Biochemist: The target is Protein TusB from Enterobacterales: MLYTVSRSPYQDDFNAMLGLISDTDDVLLIQNGVLLGINENRYLIELLRTGAGIYALEADIAARGLIEQISNRVQVIDYKGFVNLTVKHKQNFAW

The starting minibinder is: SGVLRRAERLMRRVRKYRREQGDVNADIIIEIVKKLMREVEEFRRRPSEKIKEEIEELMEMLEILFKKLMPPDLTKELKKLIREIRKEL

Predicted complex (target, then binder):
Amino acid sequence: MLYTVSRSPYQDDFNAMLGLISDTDDVLLIQNGVLLGINENRYLIELLRTGAGIYALEADIAARGLIEQISNRVQVIDYKGFVNLTVKHKQNFAW
Amino acid sequence: SGVLRRAERLMRRVRKYRREQGDVNADIIIEIVKKLMREVEEFRRRPSEKIKEEIEELMEMLEILFKKLMPPDLTKELKKLIREIRKEL
Repeated sequence: MLYTVSRSPYQDDFNAMLGLISDTDDVLLIQNGVLLGINENRYLIELLRTGAGIYALEADIAARGLIEQISNRVQVIDYKGFVNLTVKHKQNFAW
Repeated sequence: SGVLRRAERLMRRVRKYRREQGDVNADIIIEIVKKLMREVEEFRRRPSEKIKEEIEELMEMLEILFKKLMPPDLTKELKKLIREIRKEL
């Protein structure tokens, strides 16, 4: 499953999503969801514990001036990387 | 231009789909269509093989994304836009 996360971690039912994620899934952070990928964010720790690949869209990071704040444990991808993730998984879930 | 008007119509329909279905992936699709149109305008101003290749890559990305994420009627509209753009390449 590809999980696309577009919202601030403090405003949604993120914990319910964590319960569904396995190490065969990937998580893509877009829009304000890229805030989950900032260094020292506790939600990032929980995402990493799932064993899923954690990705963030470069365009959204750059638009928010977060290039220096994004964790090195998050893989930054462009639109081609987004396409590759959508093809990799049988199903996509937009959170 | 006719290509530009078709692209704007397509984006309006994708935005309507976004509002009705709540699918945030449609926002990324709209940004890719905007990038495609910027490259088409640059090709018109200053044709080059590099820009042509970028346009072809963006169109391939959109075909994959629409087939995977959008309803068939929007995929048909994308294919119409692509055909019109290819006439200019």

Structural biologist: All structures and outcomes here are computed, with each verdict resting on a predicted interface's score rather than an experiment.

Biochemist: What does V24->T in the binder's second helix do?

Structural biologist: It gives a poorer predicted binder, so the starting design remains the reference, our best so far. Valine nestles against target T4, S6 and I30, while threonine keeps only S6. The two are similar in size, so the hydroxyl probably suits this spot less than a methyl does.

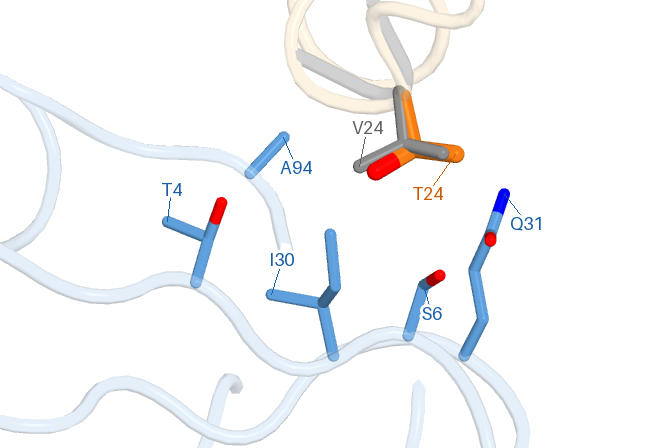
V24->T, with the old side chain gray, the new one orange, and target T4, S6 and I30 blue. Here and below, any dashes link polar atoms that lie close in one sampled model; the text counts only contacts that most of the models share.

Biochemist: And D23->N, in the binder loop just before it?

Structural biologist: This mutant is superior by the score and becomes the reference. Aspartate has no lasting contact, and asparagine only grazes target A94. Removing the negative charge may help, but the contacts explain little.

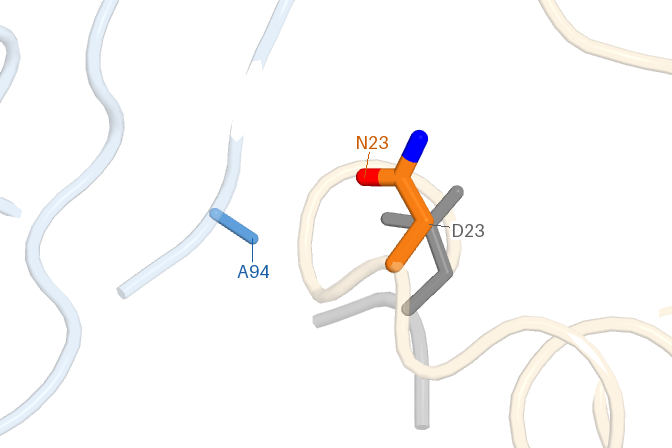
D23->N beside target A94.

Biochemist: What about V24->N in the binder?

Structural biologist: It is a far poorer predicted binder and is dropped. Where valine rests on target T4, S6 and I30, this mutant cannot be placed reliably at all. Together with threonine, that suggests the position needs a nonpolar side chain.

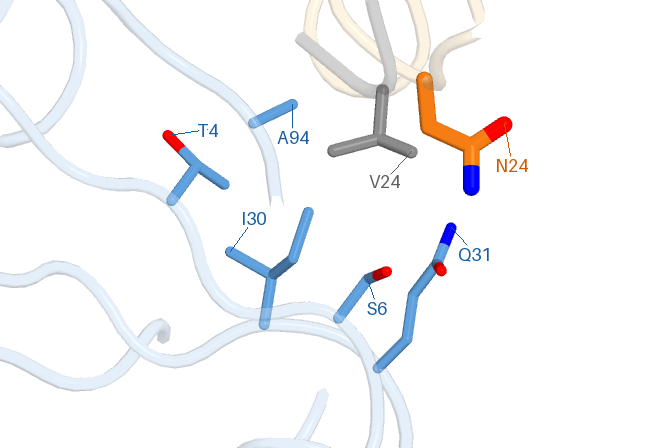
V24->N laid onto the earlier pose, near target T4, S6 and I30.

Biochemist: How does K68->E, in the binder's third helix, fare?

Structural biologist: It is far inferior by the score, so lysine stays. K68 hydrogen-bonds to the target backbone at T86 and H89 and leans on T86. The mutant has no dependable predicted arrangement, plausibly because glutamate cannot donate hydrogen bonds to backbone carbonyls.

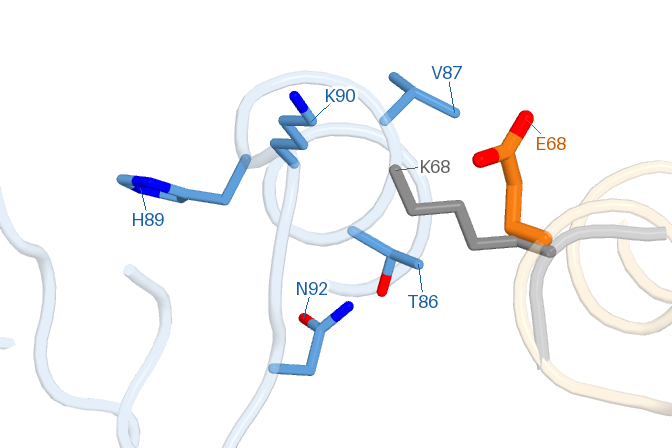
K68->E with target T86, H89 and K90.

Biochemist: And L65->A on that helix?

Structural biologist: That makes a better predicted binder, and we carry it forward. Leucine lies against target F82, V83 and T86, whereas alanine just brushes V83. Lost contacts don't explain a gain, though a small residue might let the helix settle more comfortably.

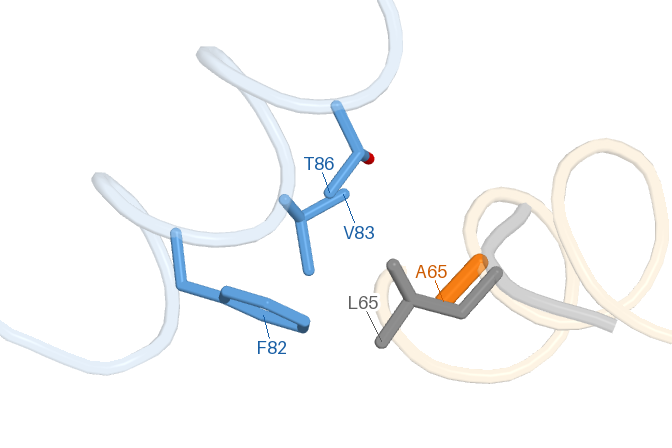
L65->A facing target F82, V83 and T86.

Biochemist: What comes of N25->L in the binder's second helix?

Structural biologist: The mutant is superior by the score and takes over as reference. Asparagine hydrogen-bonds to target T4 and touches T4 and F82. Leucine gives up the bond, keeps both neighbours and reaches target N92. Binder K68 also gains a hydrogen bond to the target's T86 backbone, while binder V24 loses target S6. Nonpolar packing beside the aromatic ring seems worth more than the polar bond.

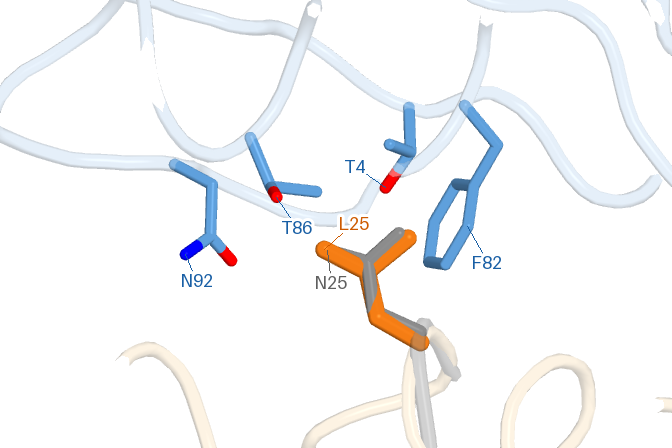
N25->L among target T4, F82 and N92.

Biochemist: What about M61->D in the binder's third helix?

Structural biologist: A far poorer predicted binder results, so methionine is kept. It spreads across target Y79, K80 and V83, and with aspartate no trustworthy placement emerges. This reference may depend on that nonpolar coverage.

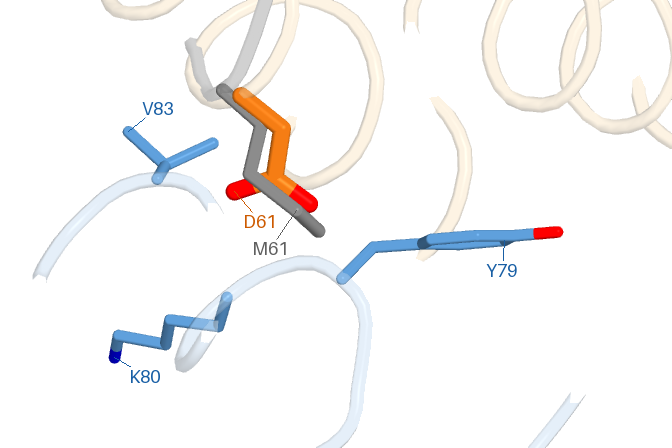
M61->D laid onto the earlier pose, near target Y79, K80 and V83.

Biochemist: And the binder substitution A65->Q?

Structural biologist: By the score it is inferior, and alanine stays. Alanine hardly reaches target V83; glutamine contacts F82 and V83 and hydrogen-bonds to T86. However, binder K68 stops resting on target T86. As with leucine, extra bulk here may disturb the neighbouring fit.

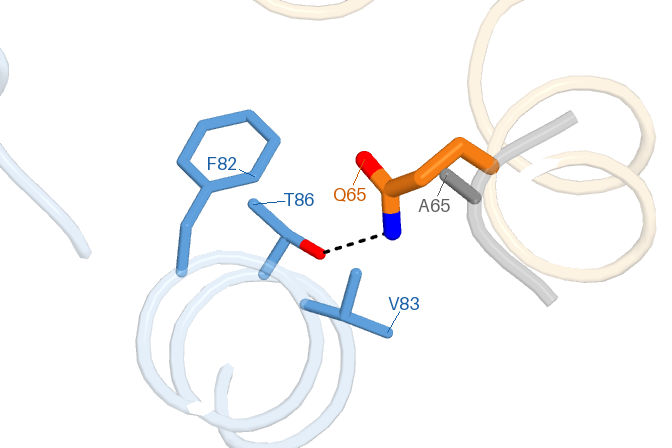
A65->Q with target F82, V83 and T86.

Biochemist: Suppose the binder takes M61->Y and A65->R together?

Structural biologist: The pair is far inferior by the score, and neither is kept. Methionine's contacts with target Y79, K80 and V83, and alanine's light touch on V83, give way to an uncertain placement. Crowding by two larger side chains is plausible, but neither can be blamed alone.

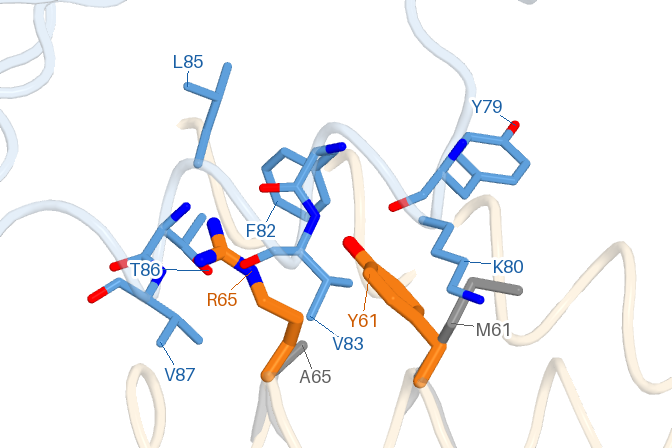
M61->Y and A65->R laid onto the earlier pose, near target Y79, K80, V83 and T86.

Biochemist: How about I28->V with I32->M, in the binder's second helix?

Structural biologist: This is a better predicted binder, and both substitutions enter the reference. Position 28 still meets target I30, L57, Y79 and F82, and position 32 still meets Y79 and F82, while binder M61 loses target V83. A smaller residue beside a more flexible one may fit this hydrophobic patch better, though the credit can't be divided.

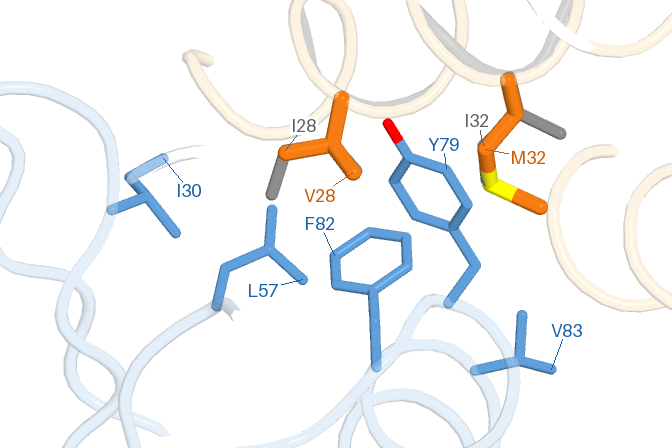
I28->V and I32->M against target I30, L57, Y79 and F82.

Biochemist: What does E31->Q on the same helix do?

Structural biologist: It is about level by the score, so the reference stands. Glutamate skims target Y79; glutamine sits against it and hydrogen-bonds to target D60 and Y79. Such bonds may only repay the cost of losing bonds to water.

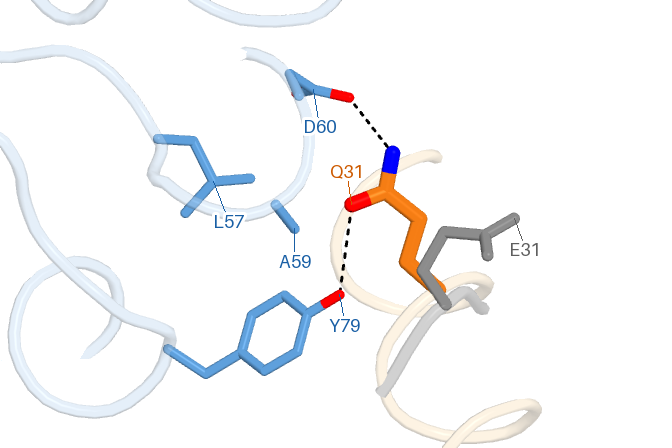
E31->Q near target D60 and Y79.

Biochemist: And binder M61->D, on the present reference?

Structural biologist: Here it is a comparable predicted binder, though not adopted. Methionine touches target Y79 and K80; aspartate loses Y79 but stays against K80 and forms a salt bridge with it. The same substitution is very costly before the changes at binder positions 28 and 32, so that pair apparently reduces the reliance on methionine.

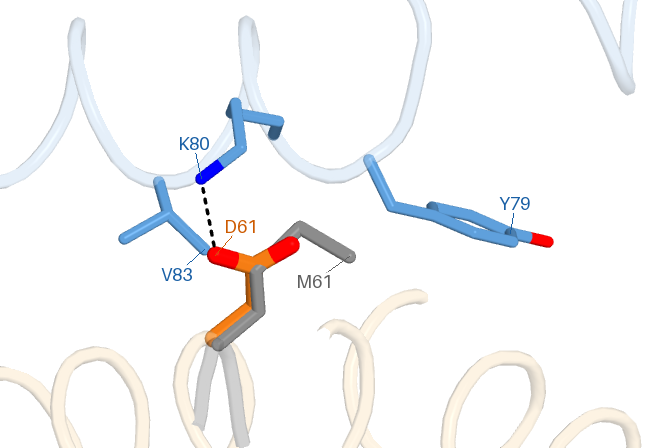
M61->D with target Y79, K80 and V83.

Biochemist: What if the binder combines E31->Q and M61->D?

Structural biologist: The score is much the same, and the reference holds. Glutamine turns a faint contact with target Y79 into packing and a hydrogen bond. Aspartate again trades Y79 for a salt bridge to target K80, which binder E57 now touches too. These polar contacts bring no evident advantage.

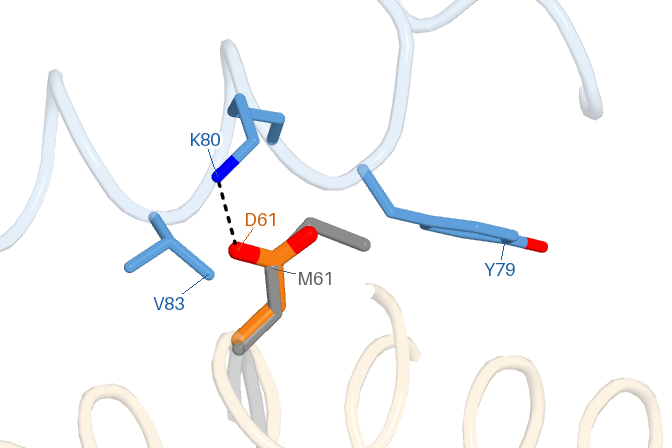
M61->D in the double mutant, beside target Y79, K80 and V83.

Biochemist: And V3->A, in the binder's first helix, with M61->D?

Structural biologist: That mutant roughly ties with the reference and isn't carried forward. Neither valine nor alanine at position 3 has a persistent target contact, and aspartate again leaves target Y79 and pairs with K80.

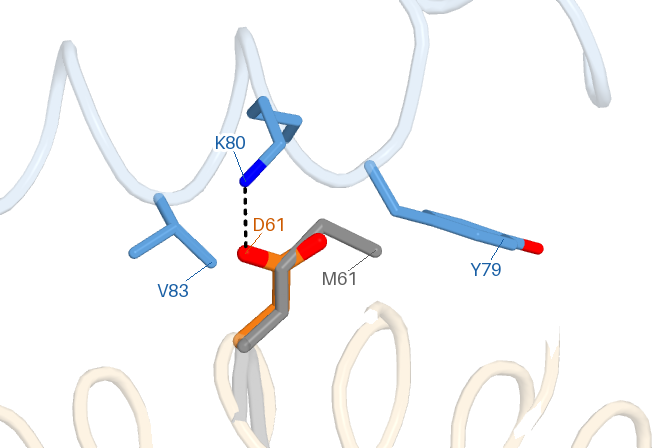
M61->D shown against target Y79, K80 and V83.

Biochemist: What about the binder's own I30->V, in its second helix?

Structural biologist: It is an equivalent predicted binder, so isoleucine remains. Neither side chain steadily engages the target, which probably explains why trimming a carbon matters little.

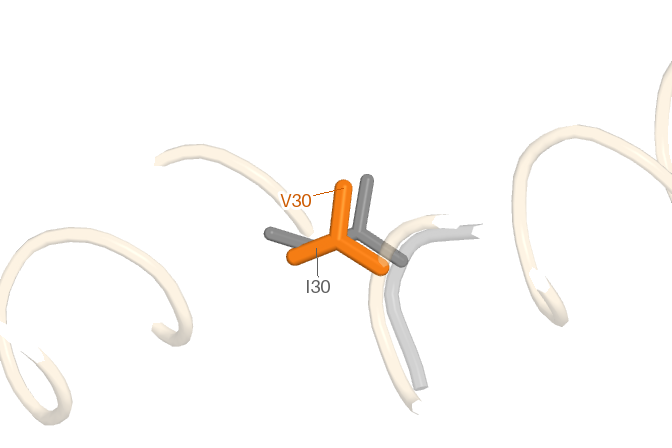
Binder I30->V, with no target residue close enough to draw.

Biochemist: And M32->V on that helix?

Structural biologist: It is inferior by the score, so methionine stays. Methionine spans target Y79 and F82, but valine reaches only Y79. Elsewhere, binder E31 gains packing with target Y79, binder M61 with target V83, and binder E57 forms a salt bridge to target K80. These apparently don't make up for the shorter reach.

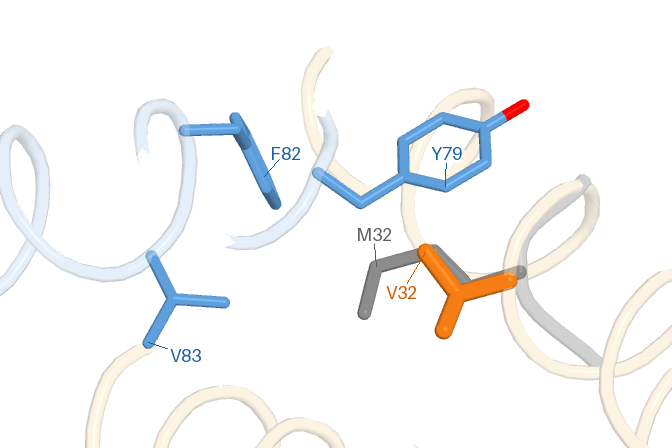
M32->V near target Y79, F82 and V83.

Biochemist: Which design comes out best overall?

Structural biologist: The one carrying D23->N, N25->L, I28->V, I32->M and L65->A. It is a far better predicted binder than the start, with a confidently modelled interface: SGVLRRAERLMRRVRKYRREQGNVLADVIIEMVKKLMREVEEFRRRPSEKIKEEIEELMEMLEIAFKKLMPPDLTKELKKLIREIRKEL

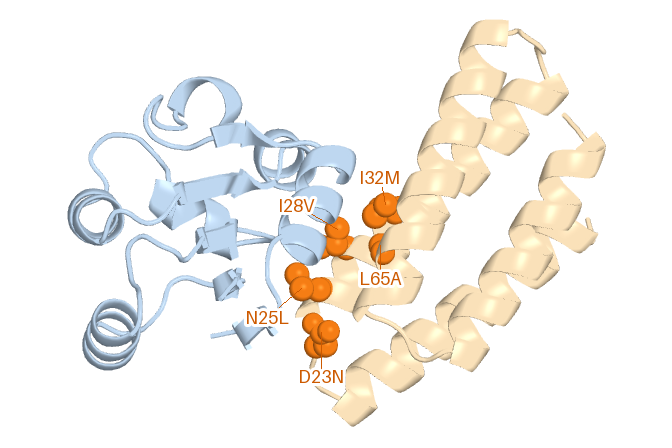
The whole final complex, with the target pale blue, the binder pale orange, and side chains that differ from the start as orange spheres.

Biochemist: So what does this target want from a binder?

Structural biologist: The predictions favor a nonpolar face on the binder's second helix: V24 against target I30, L25 against T4, F82 and N92, and V28 and M32 over the patch around Y79 and F82. Binder D27 hydrogen-bonds to target Q31, and binder K35 and I64 rest on target Y79 and V83 respectively, though none of these three is varied.

On the binder's third helix, they favor a small residue at 65 and lysine at 68 to bond with the target backbone. In the loop, asparagine is preferred to aspartate at 23. Methionine is the safer choice at 61, where aspartate is tolerated only once V28 and M32 are present. They disfavor polar residues at 24, bulk at 65, a negative charge at 68 and shortening 32 to valine. Added hydrogen bonds or salt bridges are no guarantee of stronger predicted binding.